# Designing a minibinder against the FliG C-terminal domain

The target was a flagellar motor switch protein FliG C-terminal domain-containing protein from Marispirochaeta (FliG below).

Target sequence: MTRKSPFPERELARLLMALPRIEIQNRLLKVSDRELALAMLNLDENERSGIYAAVSPEKIRRLREELSMLRRLRLHREDYLTALARVISVLEGRPYTEVLRSYIRPRGRRPG

Starting minibinder: SKEEFKKEFEKEYELLVKAFNNGEEELFYFLAEQFIEIIKWLLEKFKNGKIKKKLRKILKKLKKANNIAEIASAVEKLMDVIEELFDQ

Predicted complex (target, then binder):
Amino acid sequence: MTRKSPFPERELARLLMALPRIEIQNRLLKVSDRELALAMLNLDENERSGIYAAVSPEKIRRLREELSMLRRLRLHREDYLTALARVISVLEGRPYTEVLRSYIRPRGRRPG
Amino acid sequence: SKEEFKKEFEKEYELLVKAFNNGEEELFYFLAEQFIEIIKWLLEKFKNGKIKKKLRKILKKLKKANNIAEIASAVEKLMDVIEELFDQ
């Protein structure tokens, strides 16, 4: 059994290139700004532009605000991977389930 | 494939360097964690003992690193190993 790819964000990038824009637009309507922004953290500018082309101008503005905040926060990789997996799942056509824990709140202390 | 891995690795490396050059410390630390997963994957994938020894040293350095400079140094060594691995 092989280990999963060490580039989990590449599946998101692949889906964004493979799906028709109207499908991306419709499926992303239900995804929160925070969760989508978190999933976008490890995408380059070209890949992010693909998302911006599929969402409303108001959502673009909110995504940019969320991205600006998130890049300054100490994020847990688990929260990133959870958000990424859920956005991928939504883009694959699975129902969006809202079980989003706050990853902006401090989640405990650094071990001391 | 080898070429696909190298292309994806170089994309991830470029993002890390950009965060470093822009002084985005938290983003840099976030991106750096993916390199730990990359090394773990390489250690599973390849059987060459000499290369695996180098990868284990780098992994240890990444896990012990306490600052951006130490992480950057370890990732630079990883890039050297990747180039060695795929130049053959």

Every structure and change in binding described here was computed, not measured.

## Around target Phe7 and Asn42

The first mutant was p.Phe5Ile/p.Glu12Met/p.Ile38Glu. In the starting binder, its parent, Phe5 rested on FliG Phe7, Glu12 hydrogen-bonded to FliG Asn42, and Ile38 covered FliG Pro6 and Phe7. The predicted effect was strongly negative. No reliable binding position emerged. Putting a carboxylate against two nonpolar rings was plausibly costly, though any of the replacements could have contributed.

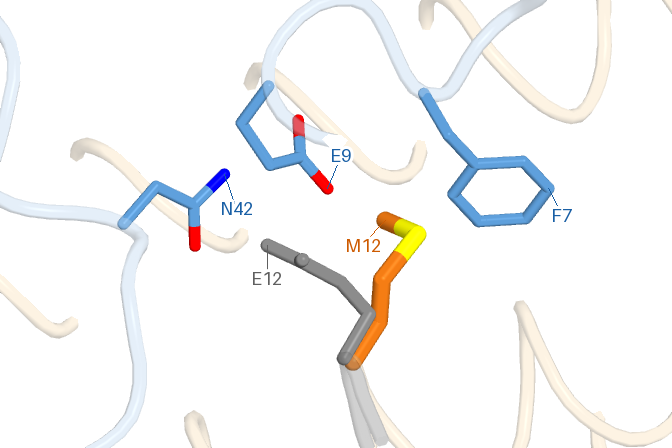
The p.Glu12Met replacement on the parent's pose, with the old side chain gray, the new one orange, and target Phe7, Glu9 and Asn42 blue. Throughout, dashed lines are the polar contacts of just the one model drawn; the discussion ignores those that don't recur across predictions.

In p.Glu8Gln/p.Phe30His/p.Lys45Glu, the outgoing Glu8 had touched target Phe7 and Arg10, Phe30 had nestled against target Leu41, Leu75 and Tyr80, and Lys45 had lacked a steady partner. This was computed to be highly unfavorable. Gln8 and His30 kept those neighbors and added hydrogen bonds to target Arg10 and Asn42 respectively, but binder Gln34 and Ile38 lost target Pro6. Polar histidine probably suited the hydrophobic patch less well.

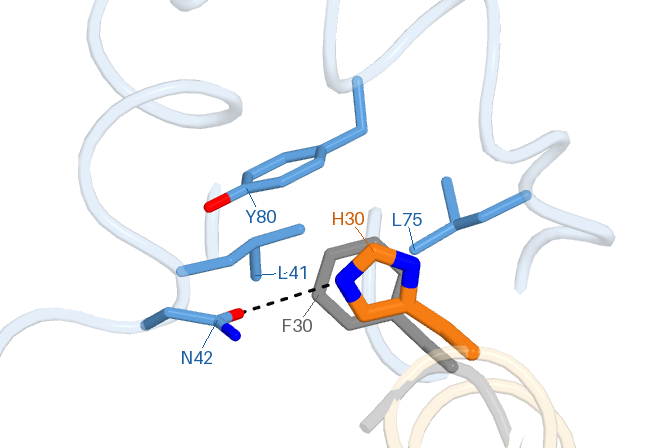
Binder p.Phe30His among target Leu41, Asn42, Leu75 and Tyr80.

The single replacement p.Lys11Arg changed a lysine that formed salt bridges with target Asp44 and Glu47 while lying near target Arg10. It was predicted to be helpful, and this mutant became the parent. Arg11 lay against target Arg10, without either salt bridge. Guanidinium groups can stack despite their like charges, which may have helped, but the contacts did not clearly explain the gain.

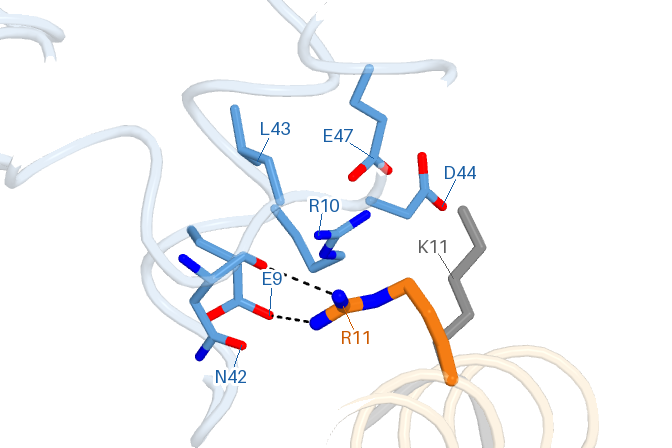
Binder p.Lys11Arg with target Glu9, Arg10, Asn42, Asp44 and Glu47.

Next came p.Phe5Tyr/p.Leu27Met/p.Gln34Asn. Binder Phe5 had met target Phe7, Leu27 had held target Arg71 through packing and a backbone hydrogen bond, and Gln34 had hydrogen-bonded to target Glu9, Asn42 and Arg77. The combination was predicted to destabilize the complex greatly. Tyr5 only grazed its partner, Met27 lost the backbone bond, and Asn34 kept only the bond to Arg77. One methylene shorter, asparagine perhaps could not span the polar network.

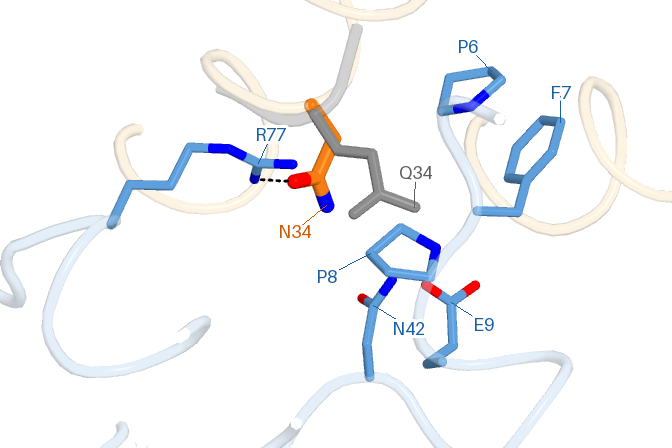
Binder p.Gln34Asn with target Pro6, Glu9, Asn42 and Arg77.

With p.Glu8Phe/p.Arg11Trp/p.Glu33Trp, aromatics replaced binder Glu8, which touched target Phe7 and formed a salt bridge with Arg10, and binder Arg11 and Glu33, which leaned on target Arg10 and Arg77 respectively. This was predicted to be very harmful. The binder could not be placed with confidence, possibly because bulky rings fitted these charged surroundings poorly.

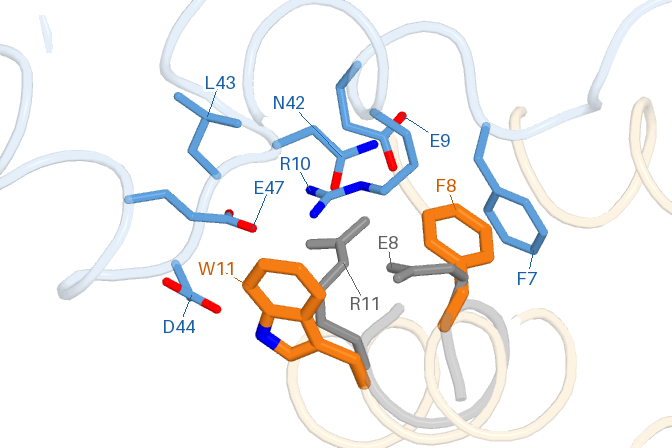
Binder p.Arg11Trp and p.Glu8Phe on the parent's pose, near target Phe7, Arg10, Asp44 and Glu47.

Mutant p.Phe9Leu/p.Arg11Met/p.Glu33Asn altered a phenylalanine that brushed target Phe7, along with the same neighbors of target Arg10 and Arg77. The predicted effect was again strongly negative. The binding geometry was too uncertain to show which replacement mattered or why.

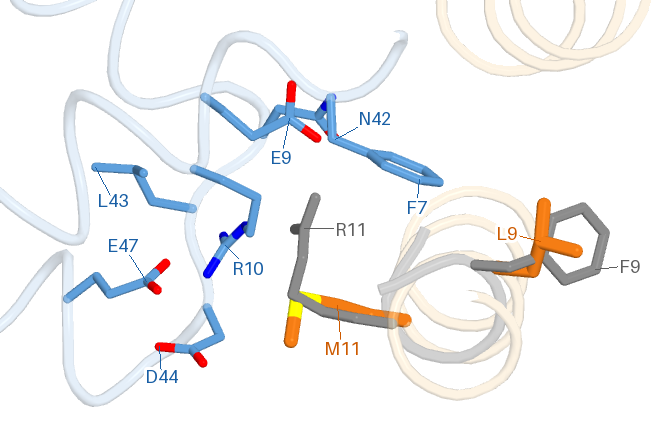
Binder p.Arg11Met and p.Phe9Leu with target Phe7, Arg10, Asp44 and Glu47.

## The middle of binder helix 2

Before p.Leu15Ala/p.Phe30Leu/p.Glu33Asp, binder Leu15 had contacted target Asn42, Phe30 had occupied its hydrophobic patch, and Glu33 had lain along target Arg77. Shrinking all three was computed to be very unfavorable. Ala15 and Asp33 hardly reached their partners, Leu30 traded target Leu41 for Arg77, and binder Gln34 lost its bonds to target Glu9 and Asn42. The smaller side chains probably left a looser fit.

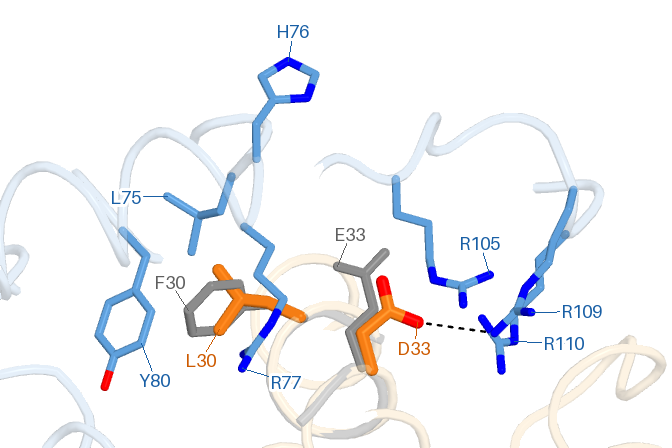
Binder p.Phe30Leu and p.Glu33Asp, with the parent laid onto the new pose, near target Leu75, Arg77 and Tyr80.

Binder Leu31, the site of p.Leu31Asn, only skimmed target Asn42. The replacement was predicted to be harmful. Asn31 remained just as peripheral, but binder Glu12 lost its bond to target Asn42, Leu27 its backbone bond to target Arg71, and Glu33 its contact with target Arg77. The leucine may therefore have helped position other interface residues.

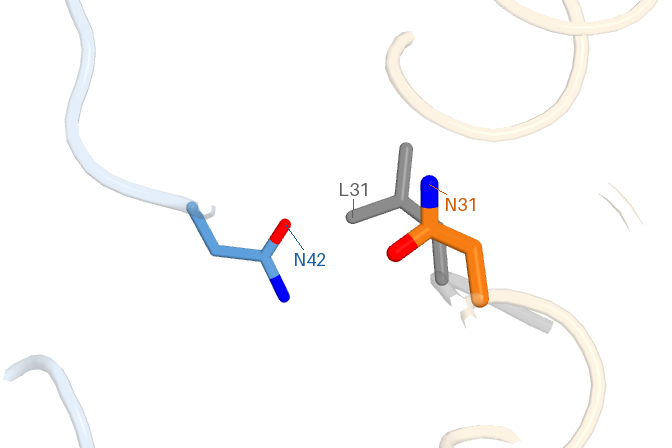
Binder p.Leu31Asn beside target Asn42.

The replacements p.Phe9His/p.Glu12Phe/p.Phe30Tyr involved, respectively, a light contact with target Phe7, a hydrogen bond to target Asn42, and the ring against target Leu41, Leu75 and Tyr80. Together they were predicted to destabilize the complex severely, and no trustworthy arrangement was found. A phenylalanine side chain cannot supply that hydrogen bond, and the tyrosine hydroxyl may have been hard to accommodate, but neither effect was isolated.

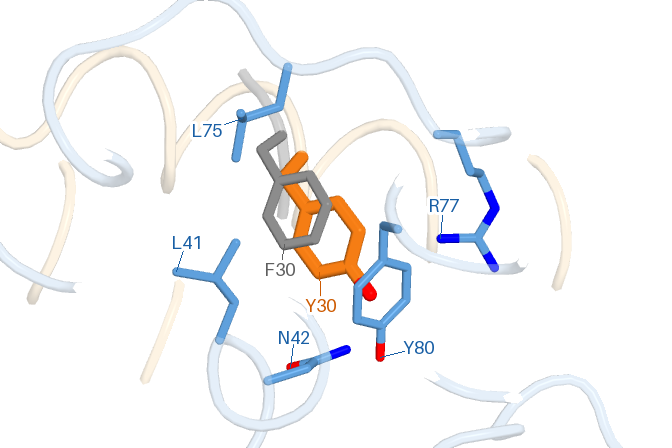
Binder p.Phe30Tyr on the parent's pose, with target Leu41, Leu75 and Tyr80.

## The flanks at target Arg10 and Arg71

On its own, p.Glu8Trp exchanged the glutamate that touched target Phe7 and paired with target Arg10. Its predicted effect was strongly negative, leaving the binding mode unresolved. Loss of the salt bridge, added bulk, or both were the likely cause.

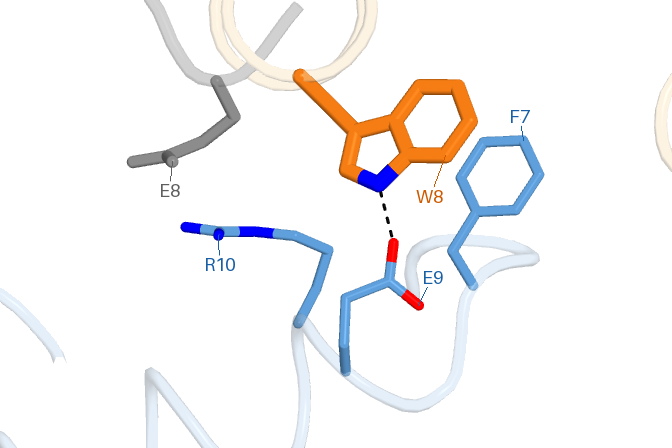
Binder p.Glu8Trp with target Phe7, Glu9 and Arg10.

In the parent of p.Glu24Lys/p.Glu26Gln/p.Lys45His, loop residue Glu24 formed a salt bridge with target Arg71, Glu26 lay against target Arg72, Leu73 and Arg74, and Lys45 grazed target Thr2. The mutant was computed to be highly unfavorable. Lys24 set a positive charge beside target Arg71, Gln26 lost target Arg74, and His45 scarcely reached target Arg3. This arginine-rich stretch of FliG probably preferred acidic partners at binder positions 24 and 26.

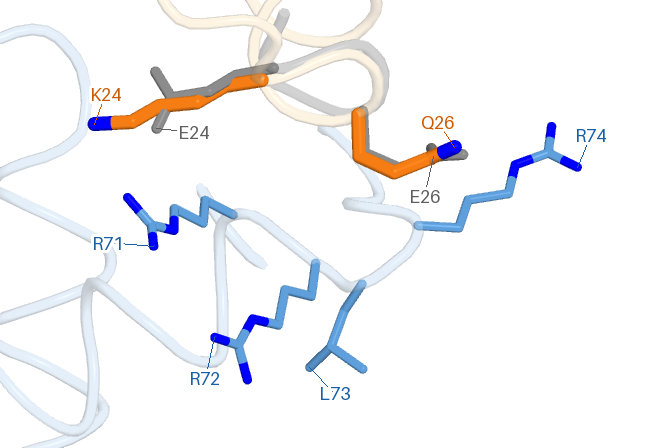
Binder p.Glu26Gln and p.Glu24Lys facing target Arg71, Arg72, Leu73 and Arg74.

For p.Arg11Tyr/p.Glu12Ser/p.Glu26Trp, the original target partners were Arg10, Asn42 and the Arg72 to Arg74 stretch, respectively. The set was predicted to be very harmful. Tyr11 gained hydrogen bonds to target Glu47 and the Asp44 backbone, and Trp26 shifted onto target Leu41, Leu70, Arg71 and Leu75. However, Ser12 made no bond to target Asn42, and binder Leu27 lost its backbone bond. The new contacts apparently did not make up for the old ones.

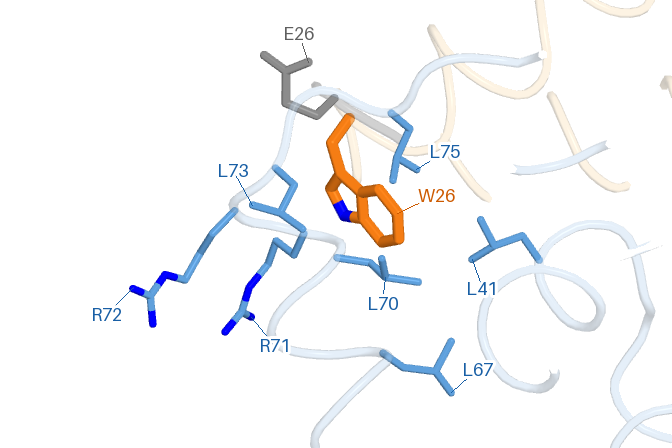
Binder p.Glu26Trp with target Leu41, Leu70, Arg71 and Leu75.

## The nonpolar patches and the target's N-terminal loop

The replacement p.Phe30Met changed only the ring seated against target Leu41, Leu75 and Tyr80. It was predicted to destabilize the complex greatly. Met30 reached the same residues, although binder Glu26 lost target Arg72 and binder Leu27 its backbone bond. Taken with the histidine, leucine and tyrosine mutants, this suggested that the patch favored a flat, wholly nonpolar ring.

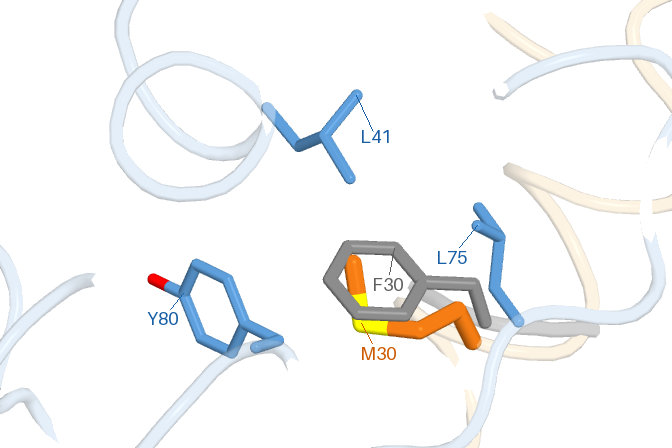
Binder p.Phe30Met against target Leu41, Leu75 and Tyr80.

With p.Ile38Lys, lysine took the place of the isoleucine covering target Pro6 and Phe7. The computed result was highly unfavorable, with no dependable placement of the binder. The earlier mutant carrying glutamate here had fared similarly, so this nonpolar surface probably tolerated neither charge.

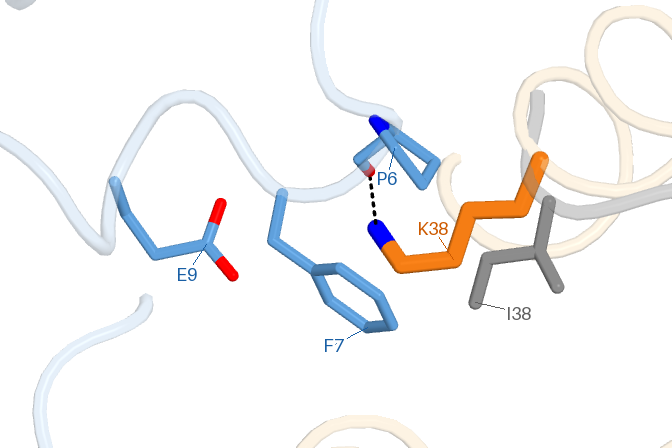
Binder p.Ile38Lys with target Pro6, Phe7 and Glu9.

Mutant p.Glu8Tyr returned to the glutamate beside target Phe7 and Arg10. It was predicted to be very harmful, and the complex was again poorly defined. Phenylalanine, tryptophan and tyrosine had now all appeared here in strongly unfavorable mutants, as had glutamine, consistent with a need for the negative charge.

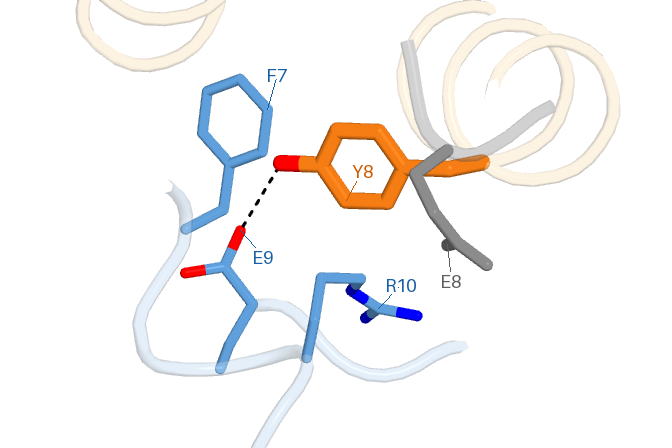
Binder p.Glu8Tyr near target Phe7, Glu9 and Arg10.

In p.Leu27Arg/p.Glu37Asp/p.Trp41Tyr, the outgoing Leu27 had packed and backbone-bonded with target Arg71, Glu37 had only brushed target Pro6 and Arg77, and Trp41 had rested on target Arg3 and Pro6. The mutant was predicted to stabilize the complex, and its replacements were kept. Arg27 hydrogen-bonded to the backbone of target Leu41 instead, still touching Arg71 despite the like charge. Asp37 formed a salt bridge with target Arg77, and Tyr41 added target Lys4 to its contacts. Binder Arg11 also gained a bond to target Asn42, while Gln34 lost its bond to target Arg77. The new polar pairings plausibly helped, but no single replacement could be credited.

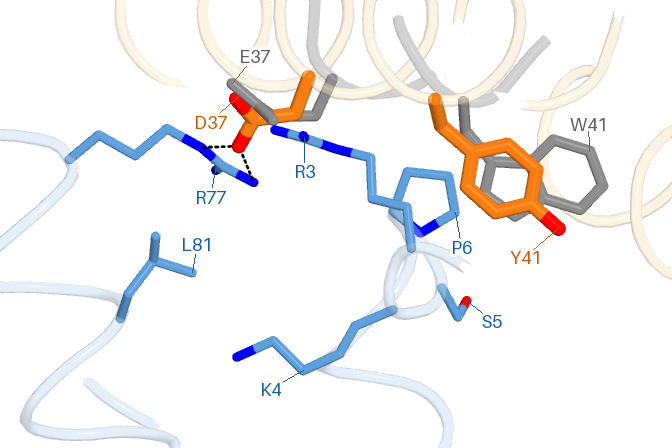
Binder p.Trp41Tyr and p.Glu37Asp with target Arg3, Lys4, Pro6 and Arg77.

## The whole interface

The best design carried p.Lys11Arg/p.Leu27Arg/p.Glu37Asp/p.Trp41Tyr and was computed to be far more favorable than the starting binder.

Final sequence: SKEEFKKEFEREYELLVKAFNNGEEERFYFLAEQFIDIIKYLLEKFKNGKIKKKLRKILKKLKKANNIAEIASAVEKLMDVIEELFDQ

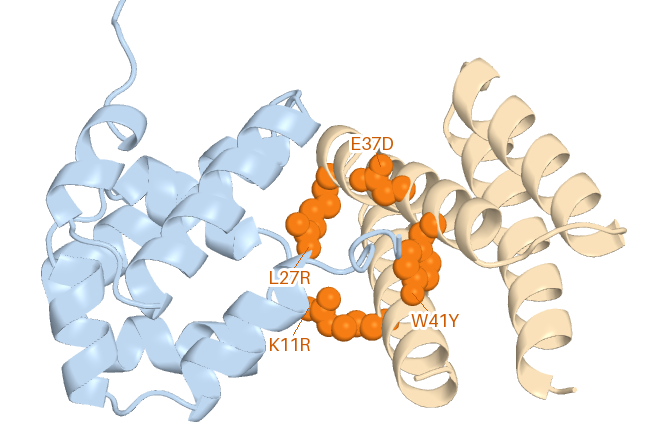
The final complex, with the target pale blue, the binder pale orange, and side chains that differ from the start as orange spheres.

The predictions favored two nonpolar anchors on binder helix 2: Phe30 against target Leu41, Leu75 and Tyr80, and Ile38 against target Pro6 and Phe7, backed by rings at binder positions 5 and 41. Around these, they favored acids facing target arginines: Glu8 at Arg10, Glu24 at Arg71, Glu26 near Arg72 and Arg74, Glu33 and Asp37 at Arg77, and the unvaried Glu44 at Arg3. Long polar side chains completed the best interface, with binder Arg11, Glu12 and Gln34 converging on target Asn42, Arg11 also pairing with target Glu9 and Glu47, and Arg27 reaching the target backbone.

The clearest things to avoid, judging from single replacements, were aromatics at binder position 8, methionine at 30, lysine at 38 and, less severely, asparagine at 31. Combined replacements argued more tentatively against shortening binder Glu12, Glu33 or Gln34, or removing the acids at 24 and 26.